# Designing an Antibody Fv Against a Nucleotidyltransferase Domain: Worked Problems

The target is the polymerase beta nucleotidyltransferase domain-containing protein from Conservatibacter flavescens; the sequence below may be one domain of it. The binder is an antibody Fv, made of a VH and a VL chain. Every structure here, and the direction of every change in binding, comes from computation and has not been confirmed by measurement.

Target sequence: MMFGLTQRVIDKINTVFMAYPEVEKVIIYGSRAKGTFREGSDIDLAMIGEHLNENLRSRIYWQLDDLDTPYLFDLSLLSSITNEKLIADIKRDGQPFYIKNKENE

Starting design, VH then VL: VH: EVQLVESGGGLIQPGGSLRLSCAASGLTVRRYAMHWVRQAPGKGLEWVSVLFRAGDTYYADSVKGRFTISRNNSKNTLYLQMNSLRAEDTAIYYCARTLNLALDSWGQGTLVTVSS VL: DIQMTQSPSSVSASVGDRVTITCRASQGIDSELAWYQQKPGKAPQLLIYAASTLQSGVPPRFSGSGSGTDFTLTITSLQPEDFASYYCQQSYSGPQFTFGGGTKVEIK

Computed backbone of the complex, before any changes:
Amino acid sequence: MMFGLTQRVIDKINTVFMAYPEVEKVIIYGSRAKGTFREGSDIDLAMIGEHLNENLRSRIYWQLDDLDTPYLFDLSLLSSITNEKLIADIKRDGQPFYIKNKENE
Amino acid sequence: EVQLVESGGGLIQPGGSLRLSCAASGLTVRRYAMHWVRQAPGKGLEWVSVLFRAGDTYYADSVKGRFTISRNNSKNTLYLQMNSLRAEDTAIYYCARTLNLALDSWGQGTLVTVSS
Amino acid sequence: DIQMTQSPSSVSASVGDRVTITCRASQGIDSELAWYQQKPGKAPQLLIYAASTLQSGVPPRFSGSGSGTDFTLTITSLQPEDFASYYCQQSYSGPQFTFGGGTKVEIK
């Protein structure tokens, strides 16, 4: 179990990202990255990739939303985040969740 | 067993308003993306709106600005508020649940007739 | 917008016949396509999702194939309960679904 998620849930999520070569890396942040999460906490994800755009973010979000899991997702493009406190929180607490073309865990 | 039951349809004059309800059992409405789809008499299916689990909403261009999708989680009910109704809004309105990017559960529909 | 073109618009067939219905997308949609059956006076019912995966409880005489822009629904031996209208639907374009115009399968 990583981030309070089973490997089955993590694999479902990463299968979505694997379908999009524009996704180079995904950072998990918030309570699940800090270890302060509760059972029903959202999964907060920021995507990194030079060729990502809002259309791709929206398609990926819909596919994550359609995964038959109990979790809600907050999906953003890291490059589009302008809130300075959030940027600092991600830098401080963010952890790798998915890396393109890396061996699976 | 999943069951979706629409209600609130009826006869209304152009320019009027109606609110449709979709009461769910066997599923929790907030756990799935929920849609409204309509079918004019003798015609095919037309997508109307979606409400995603996190609360994001989207609408067909033909209804944008006039229709509002929403839910009440404590009542396990999806709604469609329809304002400024037009004759071309005459249809059977279905609510439906998304699973596997498809509409795997449908209600039996409620008829809305917009006529002078 | 992604347009879905179904053909034929109707077909007359007998019990036991093989029926093929096609659906063409105006652009590539990978395998993001579903098929629905609608009997007169009833709500649609999901038959197939992801182009070729049968929904639970759907008889194996139904099958779906295709990817990209060209998709086919096949009924290998029509039964009396299969006389209905059939619709394809794409889910590729994010929040907006688009349906084909429908194919009515009628008894000959």

Residues are numbered sequentially along each chain. The site considered is a stretch of the target running from a helix (Asn55 to Asp66) through a loop (Asp68 to Leu72) to the start of a strand at Phe73, with Tyr20 nearby. It mixes aromatic residues, acids, an arginine pair and small polar groups. The starting design has no reliable modelled pose, so its own contacts cannot be described. It serves as the first baseline, and each trial is compared with the baseline of the moment.

## Trial 1: Two aromatics in CDR-L3

Problem: In VL, tyrosine 92 to phenylalanine removes a hydroxyl, and phenylalanine 97 to arginine swaps an aromatic ring for a positive charge. What does the pair do?

Solution: Predicted affinity is essentially unchanged, and the baseline stays. In the new model Phe92 rests against the target's Arg59, while Arg97 finds no lasting partner. With no dependable earlier pose, the contacts cannot show what either substitution gained or lost.

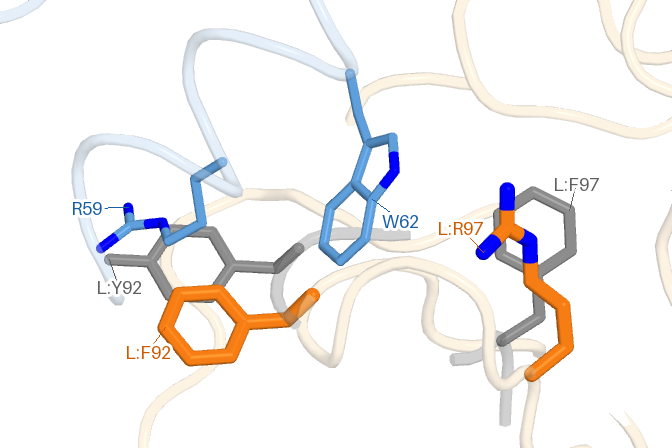
VL tyrosine 92 to phenylalanine and phenylalanine 97 to arginine, with the old side chains in gray, the new ones in orange and target residues Arg59 and Trp62 in blue. In every panel, a dashed line is a polar contact in that particular model; the text goes by what most predictions agree on, which may be fewer bonds.

## Trial 2: Charge changes in both chains

Problem: In VH CDR-H2, aspartate 56 to serine removes a negative charge. In VL CDR-L3, tyrosine 92 to arginine adds a positive one. How does the pair rank?

Solution: It ranks lower than the baseline, which is kept. Neither the old nor the new model places these residues reliably, so the contacts do not explain the result, and the two substitutions cannot be separated.

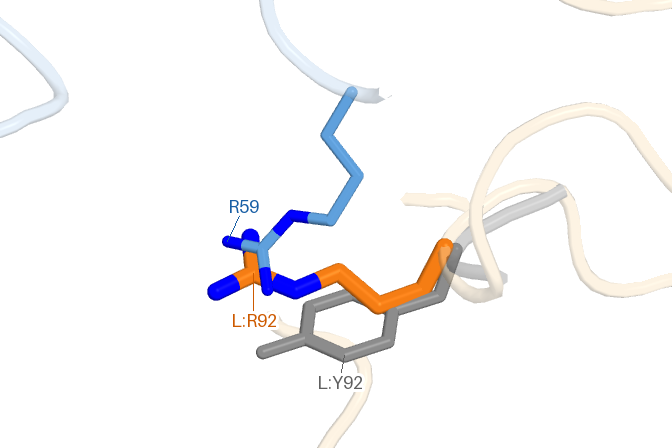
VL tyrosine 92 to arginine, shown with target residue Arg59.

## Trial 3: CDR-H2 and the tip of CDR-L3

Problem: In VH CDR-H2, phenylalanine 52 to leucine trades a ring for a smaller aliphatic chain. In VL CDR-L3, glycine 94 to lysine adds a long, charged side chain. Is the pair an improvement?

Solution: The pair is computed to be favorable and becomes the new baseline. Leu52 and Lys94 now both lie against the target's Trp62. Burying greasy surface on that large ring probably helps, but this trial alone cannot divide the credit.

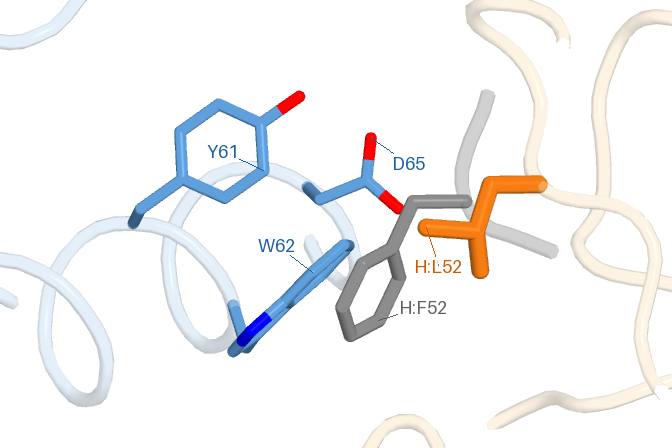
VH phenylalanine 52 to leucine, shown with target residues Tyr61, Trp62 and Asp65.

## Trial 4: Position 94 alone

Problem: VL lysine 94 to glycine restores the original residue in CDR-L3 while VH Leu52 stays. What follows?

Solution: Predicted affinity is higher again, and glycine is carried forward. Lys94 lay against Trp62; Gly94 instead makes a hydrogen bond to Trp62 through its own backbone. A salt bridge from VL Glu32 to Arg59 disappears, evidently at no net cost. The baseline now differs from the start only by Leu52, so the predictions credit that substitution with a gain of its own.

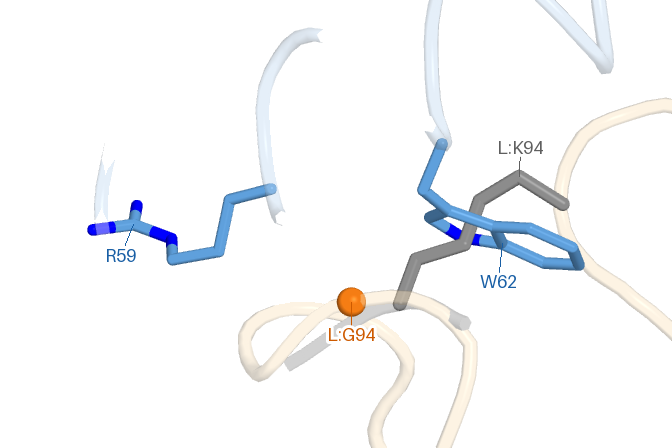
VL lysine 94 to glycine, with the old binder laid onto the new pose and target residues Arg59 and Trp62 shown.

## Trial 5: A branched side chain and an acid

Problem: In VH CDR-H3, leucine 101 to isoleucine keeps the size but moves the branch closer to the backbone. In VL CDR-L3, glycine 94 to glutamate adds a negative charge. Does the interface tolerate both?

Solution: The pair ranks far lower, and the baseline stands. Leu101 had nestled against Trp62, Gln63 and Asp66, with a backbone hydrogen bond to Asp66, and Gly94 had its backbone bond to Trp62. The new model no longer has a dependable pose, so neither set of contacts can be counted on. Which substitution does the harm is unresolved.

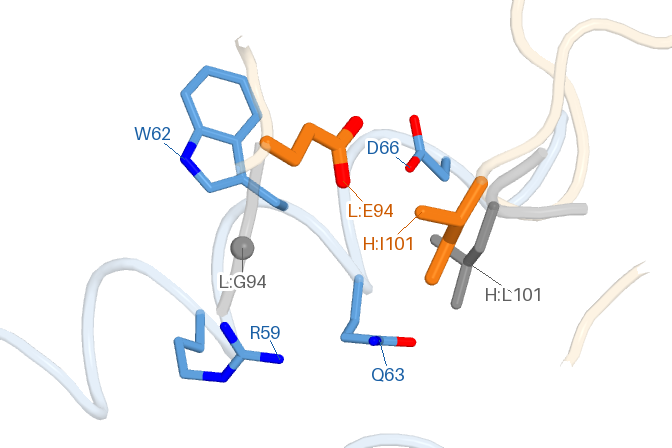
VH leucine 101 to isoleucine and VL glycine 94 to glutamate, shown with target residues Arg59, Trp62, Gln63 and Asp66.

## Trial 6: Neighbors in CDR-L3

Problem: In VL, glycine 94 to tyrosine adds a large ring, and proline 95 to serine replaces a rigid, greasy residue with a small polar one. What is the net effect?

Solution: The net effect is predicted to be negligible, so the baseline is retained. Tyr94 covers Ser58 and Trp62 but loses glycine's backbone bond, and Ser95 gives up proline's contact with Trp62. In return, the backbone of VL Ser91 bonds to Trp62, and the side chain of VH Arg31 bonds to the backbone of Asp68. Gains and losses plausibly offset.

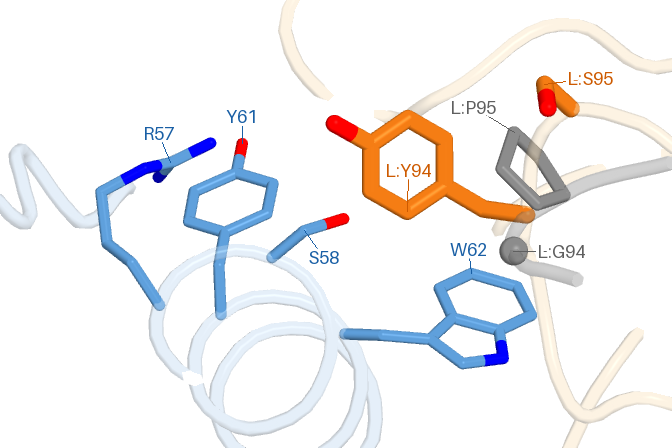
VL glycine 94 to tyrosine and proline 95 to serine, with the old binder laid onto the new pose and target residues Arg57, Ser58, Tyr61 and Trp62 shown.

## Trial 7: One ring removed, one modified

Problem: In VH CDR-H2, tyrosine 58 to threonine removes a ring. In VL CDR-L3, phenylalanine 97 to tyrosine adds a hydroxyl. Does either matter?

Solution: Together they leave the ranking level, and neither is adopted. Tyr58 had only grazed the target's Ser58, and Thr58 makes no lasting contact. Tyr97 still stacks its bulk against Trp62 as Phe97 did, which suggests that the added hydroxyl is tolerated there.

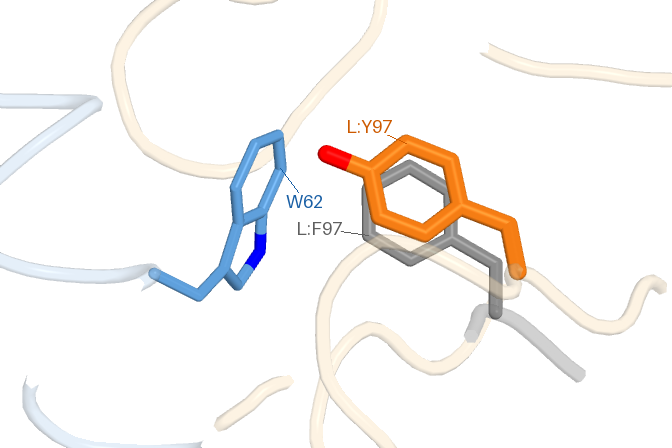
VL phenylalanine 97 to tyrosine, shown with target residue Trp62.

## Trial 8: CDR-H3 and CDR-L3 together

Problem: In VH CDR-H3, leucine 101 to methionine gives a longer, more flexible greasy chain. In VL CDR-L3, proline 95 to lysine introduces a long positive one. How does the pair fare?

Solution: The pair is expected to enhance affinity greatly, and both substitutions join the baseline. Met101 keeps all of leucine's contacts with Trp62, Gln63 and Asp66. Lys95 exchanges proline's contact with Trp62 for a hydrogen bond to Asn55, a polar match. Elsewhere, VH Leu52 reaches Asp65, the backbone of VH Arg53 bonds to Asp65, and VH Tyr58 now covers Trp62, while VH Thr98 leaves it. The credit remains shared.

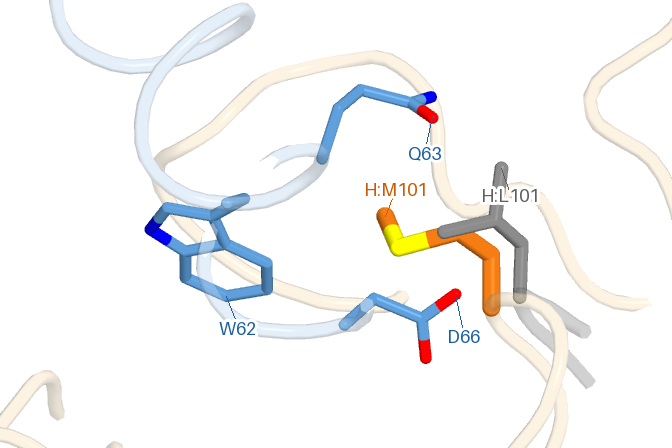
VH leucine 101 to methionine, shown with target residues Trp62, Gln63 and Asp66.

## Trial 9: Position 97 alone

Problem: VL phenylalanine 97 to leucine, in CDR-L3, keeps a greasy side chain but drops the ring. Is greasiness enough?

Solution: Apparently not: the substitution is computed to be strongly unfavorable, and Phe97 stays. Where Phe97 lay firmly against Trp62, Leu97 only brushes it, and the backbone bond from VL Tyr92 to Arg59 is lost too. Leucine's smaller, non-aromatic surface probably covers the tryptophan less well.

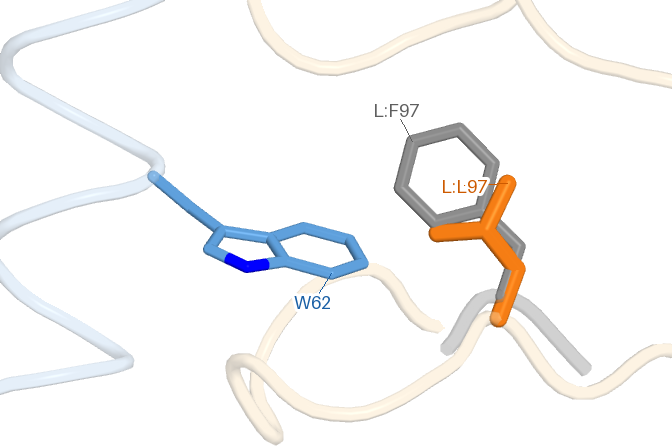
VL phenylalanine 97 to leucine, shown with target residue Trp62.

## Trial 10: Positions 92 and 93

Problem: In VL CDR-L3, tyrosine 92 to glutamine exchanges a ring for a polar chain, and serine 93 to methionine adds greasy bulk. What happens?

Solution: Predicted affinity is much lower, and the baseline is unchanged. Tyr92 had covered Arg59 and bonded to it through both backbone and side chain; Gln92 keeps none of this. Met93 merely skims Asn55 and Trp62. VH Leu52 and Arg53 also lose contacts with Asp65, and new VH contacts with Asp68 do not compensate. Losing the hold on Arg59 is a likely factor, though the two substitutions were not separated.

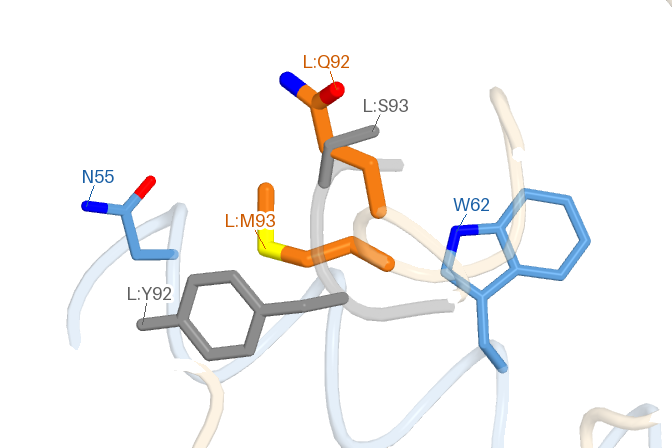
VL tyrosine 92 to glutamine and serine 93 to methionine, with the old binder laid onto the new pose and target residues Asn55 and Trp62 shown.

## Trial 11: Position 32 in CDR-L1

Problem: VL glutamate 32 to tyrosine replaces a negative charge with a neutral aromatic ring bearing a hydroxyl. Is it a good exchange?

Solution: The substitution ranks higher and enters the baseline. Both residues hydrogen-bond to Gln63, but Tyr32 also lies against it, and that extra surface probably helps. VH Ala54 gains contact with Leu72 and VH Tyr58 a hydrogen bond to Ser58, while VL Tyr92 loses its side-chain bond to Arg59.

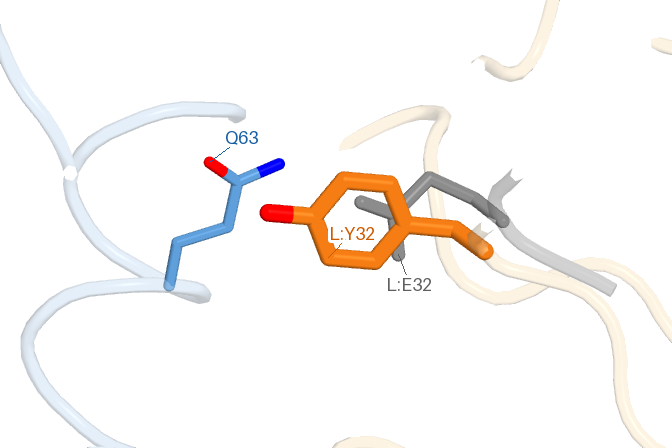
VL glutamate 32 to tyrosine, shown with target residue Gln63.

## Trial 12: Reversing character at 101 and 95

Problem: In VH CDR-H3, methionine 101 to arginine brings a positive charge near Asp66. In VL CDR-L3, lysine 95 to aspartate flips a charge. Can a new salt bridge pay for the exchange?

Solution: The pair is expected to reduce affinity sharply, so it is not kept. Arg101 does form a salt bridge with Asp66, but it loses the contact with Gln63 and the backbone bond to Asp66. Asp95 loses lysine's bond to Asn55. The whole pose shifts, and VH residues 50, 52 and 53 each lose a contact. The salt bridge evidently does not make up for this, though blame cannot be assigned to one substitution.

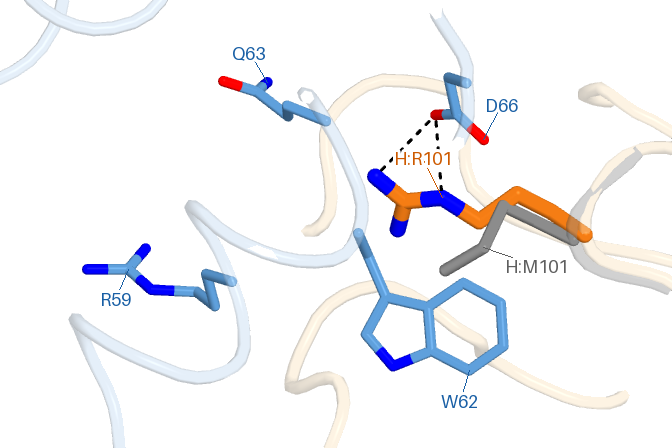
VH methionine 101 to arginine, with the old binder laid onto the new pose and target residues Arg59, Trp62, Gln63 and Asp66 shown.

## Trial 13: An acid at position 94

Problem: VL glycine 94 to glutamate, in CDR-L3, is now made alone. What does it do?

Solution: It ranks far lower, and glycine stays. The backbone of Gly94 had bonded to both Ser58 and Trp62. Glu94 bonds to Ser58 through its side chain and touches Trp62, but those backbone bonds are gone. VH Leu52 also leaves Tyr61 and Asp65, and new VH contacts with Asp68 do not make up the difference.

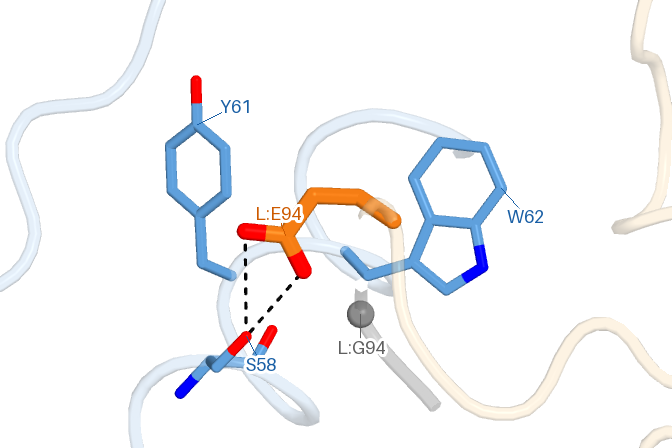
VL glycine 94 to glutamate, with the old binder laid onto the new pose and target residues Ser58, Tyr61 and Trp62 shown.

## Trial 14: Position 99 in CDR-H3

Problem: VH leucine 99 to asparagine turns a greasy side chain polar. Does it matter?

Solution: It is computed to be highly unfavorable, and Leu99 is kept. Its own contacts do not explain why, since both residues only graze Asp66. The visible losses lie in CDR-H2, where Val50 leaves Trp62, Leu52 leaves Asp65 and Ala54 leaves Leu72.

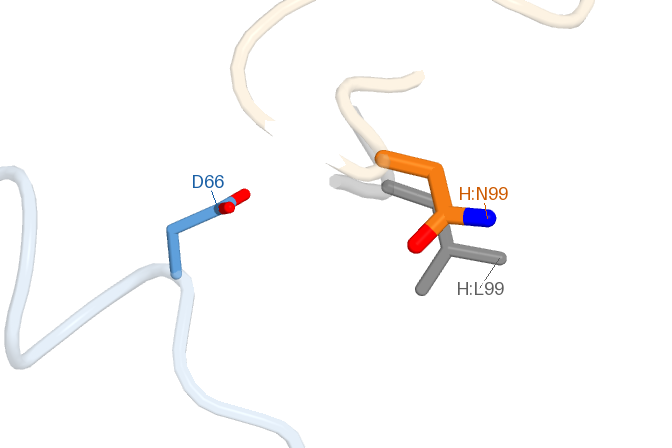
VH leucine 99 to asparagine, shown with target residue Asp66.

## Trial 15: The smallest polar step at 94

Problem: VL glycine 94 to serine, in CDR-L3, adds just one small hydroxyl-bearing group. Is that mild enough?

Solution: No; predicted affinity is much lower, and the baseline holds. Ser94 touches Trp62 but loses the backbone bonds to Ser58 and Trp62, the likeliest local reason. The same three CDR-H2 contacts vanish as in the previous trial, despite a new salt bridge from VH Arg31 to Asp68.

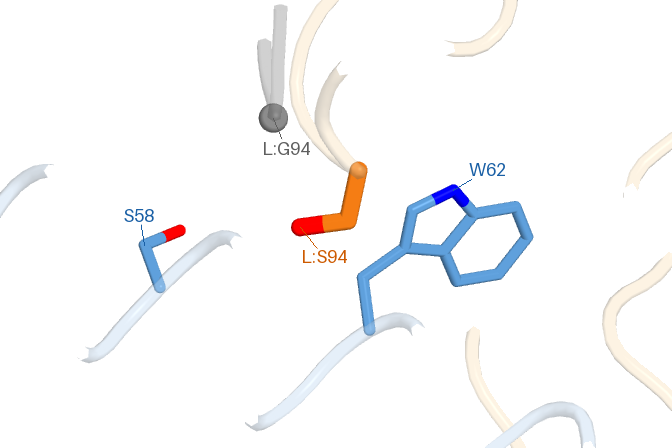
VL glycine 94 to serine, with the old binder laid onto the new pose and target residues Ser58 and Trp62 shown.

## The best design

The overall best is the baseline set in trial 11. It carries VH Leu52 and Met101 and VL Tyr32 and Lys95, and it ranks far higher than the start, with a confidently modelled interface.

Final design, VH then VL: VH: EVQLVESGGGLIQPGGSLRLSCAASGLTVRRYAMHWVRQAPGKGLEWVSVLLRAGDTYYADSVKGRFTISRNNSKNTLYLQMNSLRAEDTAIYYCARTLNMALDSWGQGTLVTVSS VL: DIQMTQSPSSVSASVGDRVTITCRASQGIDSYLAWYQQKPGKAPQLLIYAASTLQSGVPPRFSGSGSGTDFTLTITSLQPEDFASYYCQQSYSGKQFTFGGGTKVEIK

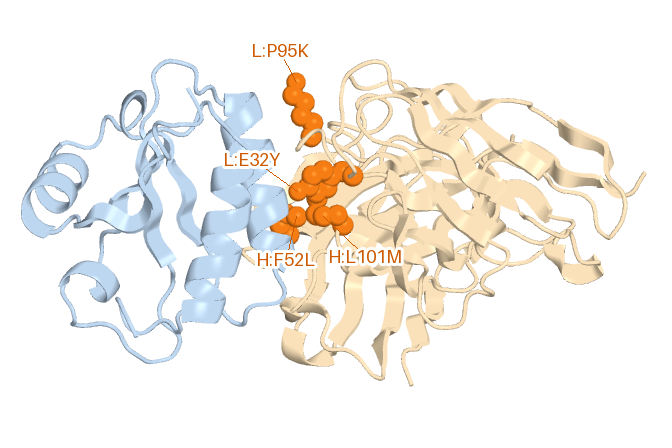
The whole final complex, with the target in pale blue, the binder in pale orange and the side chains that differ from the start as orange spheres.

## What this target wants from a binder

The predictions favor an interface centered on Trp62. In VL, position 97 needs an aromatic ring: tyrosine, tried alongside another substitution, holds level, while leucine alone fails. Position 94 favors glycine, whose backbone bonds to Ser58 and Trp62. Lysine, glutamate and serine each rank lower there; tyrosine breaks even, but only alongside a change at 95.

In VH, leucine at 52 is favored over phenylalanine, and it reaches Tyr61, Trp62 and Asp65. Position 101 appears to want a flexible, greasy chain such as methionine, and position 95 in VL a lysine that can reach Asn55, but both were always changed with a partner. Tyrosine suits VL 32, against Gln63, and probably VL 92, against Arg59. Leucine at VH 99 is worth keeping, for reasons the contacts leave open. VH Arg53, which forms a salt bridge with Asp65, also looks valuable but was never varied.

The predictions advise against adding side chains at VL 94, removing the ring at VL 97, or counting on one new salt bridge to repay lost contacts around Trp62.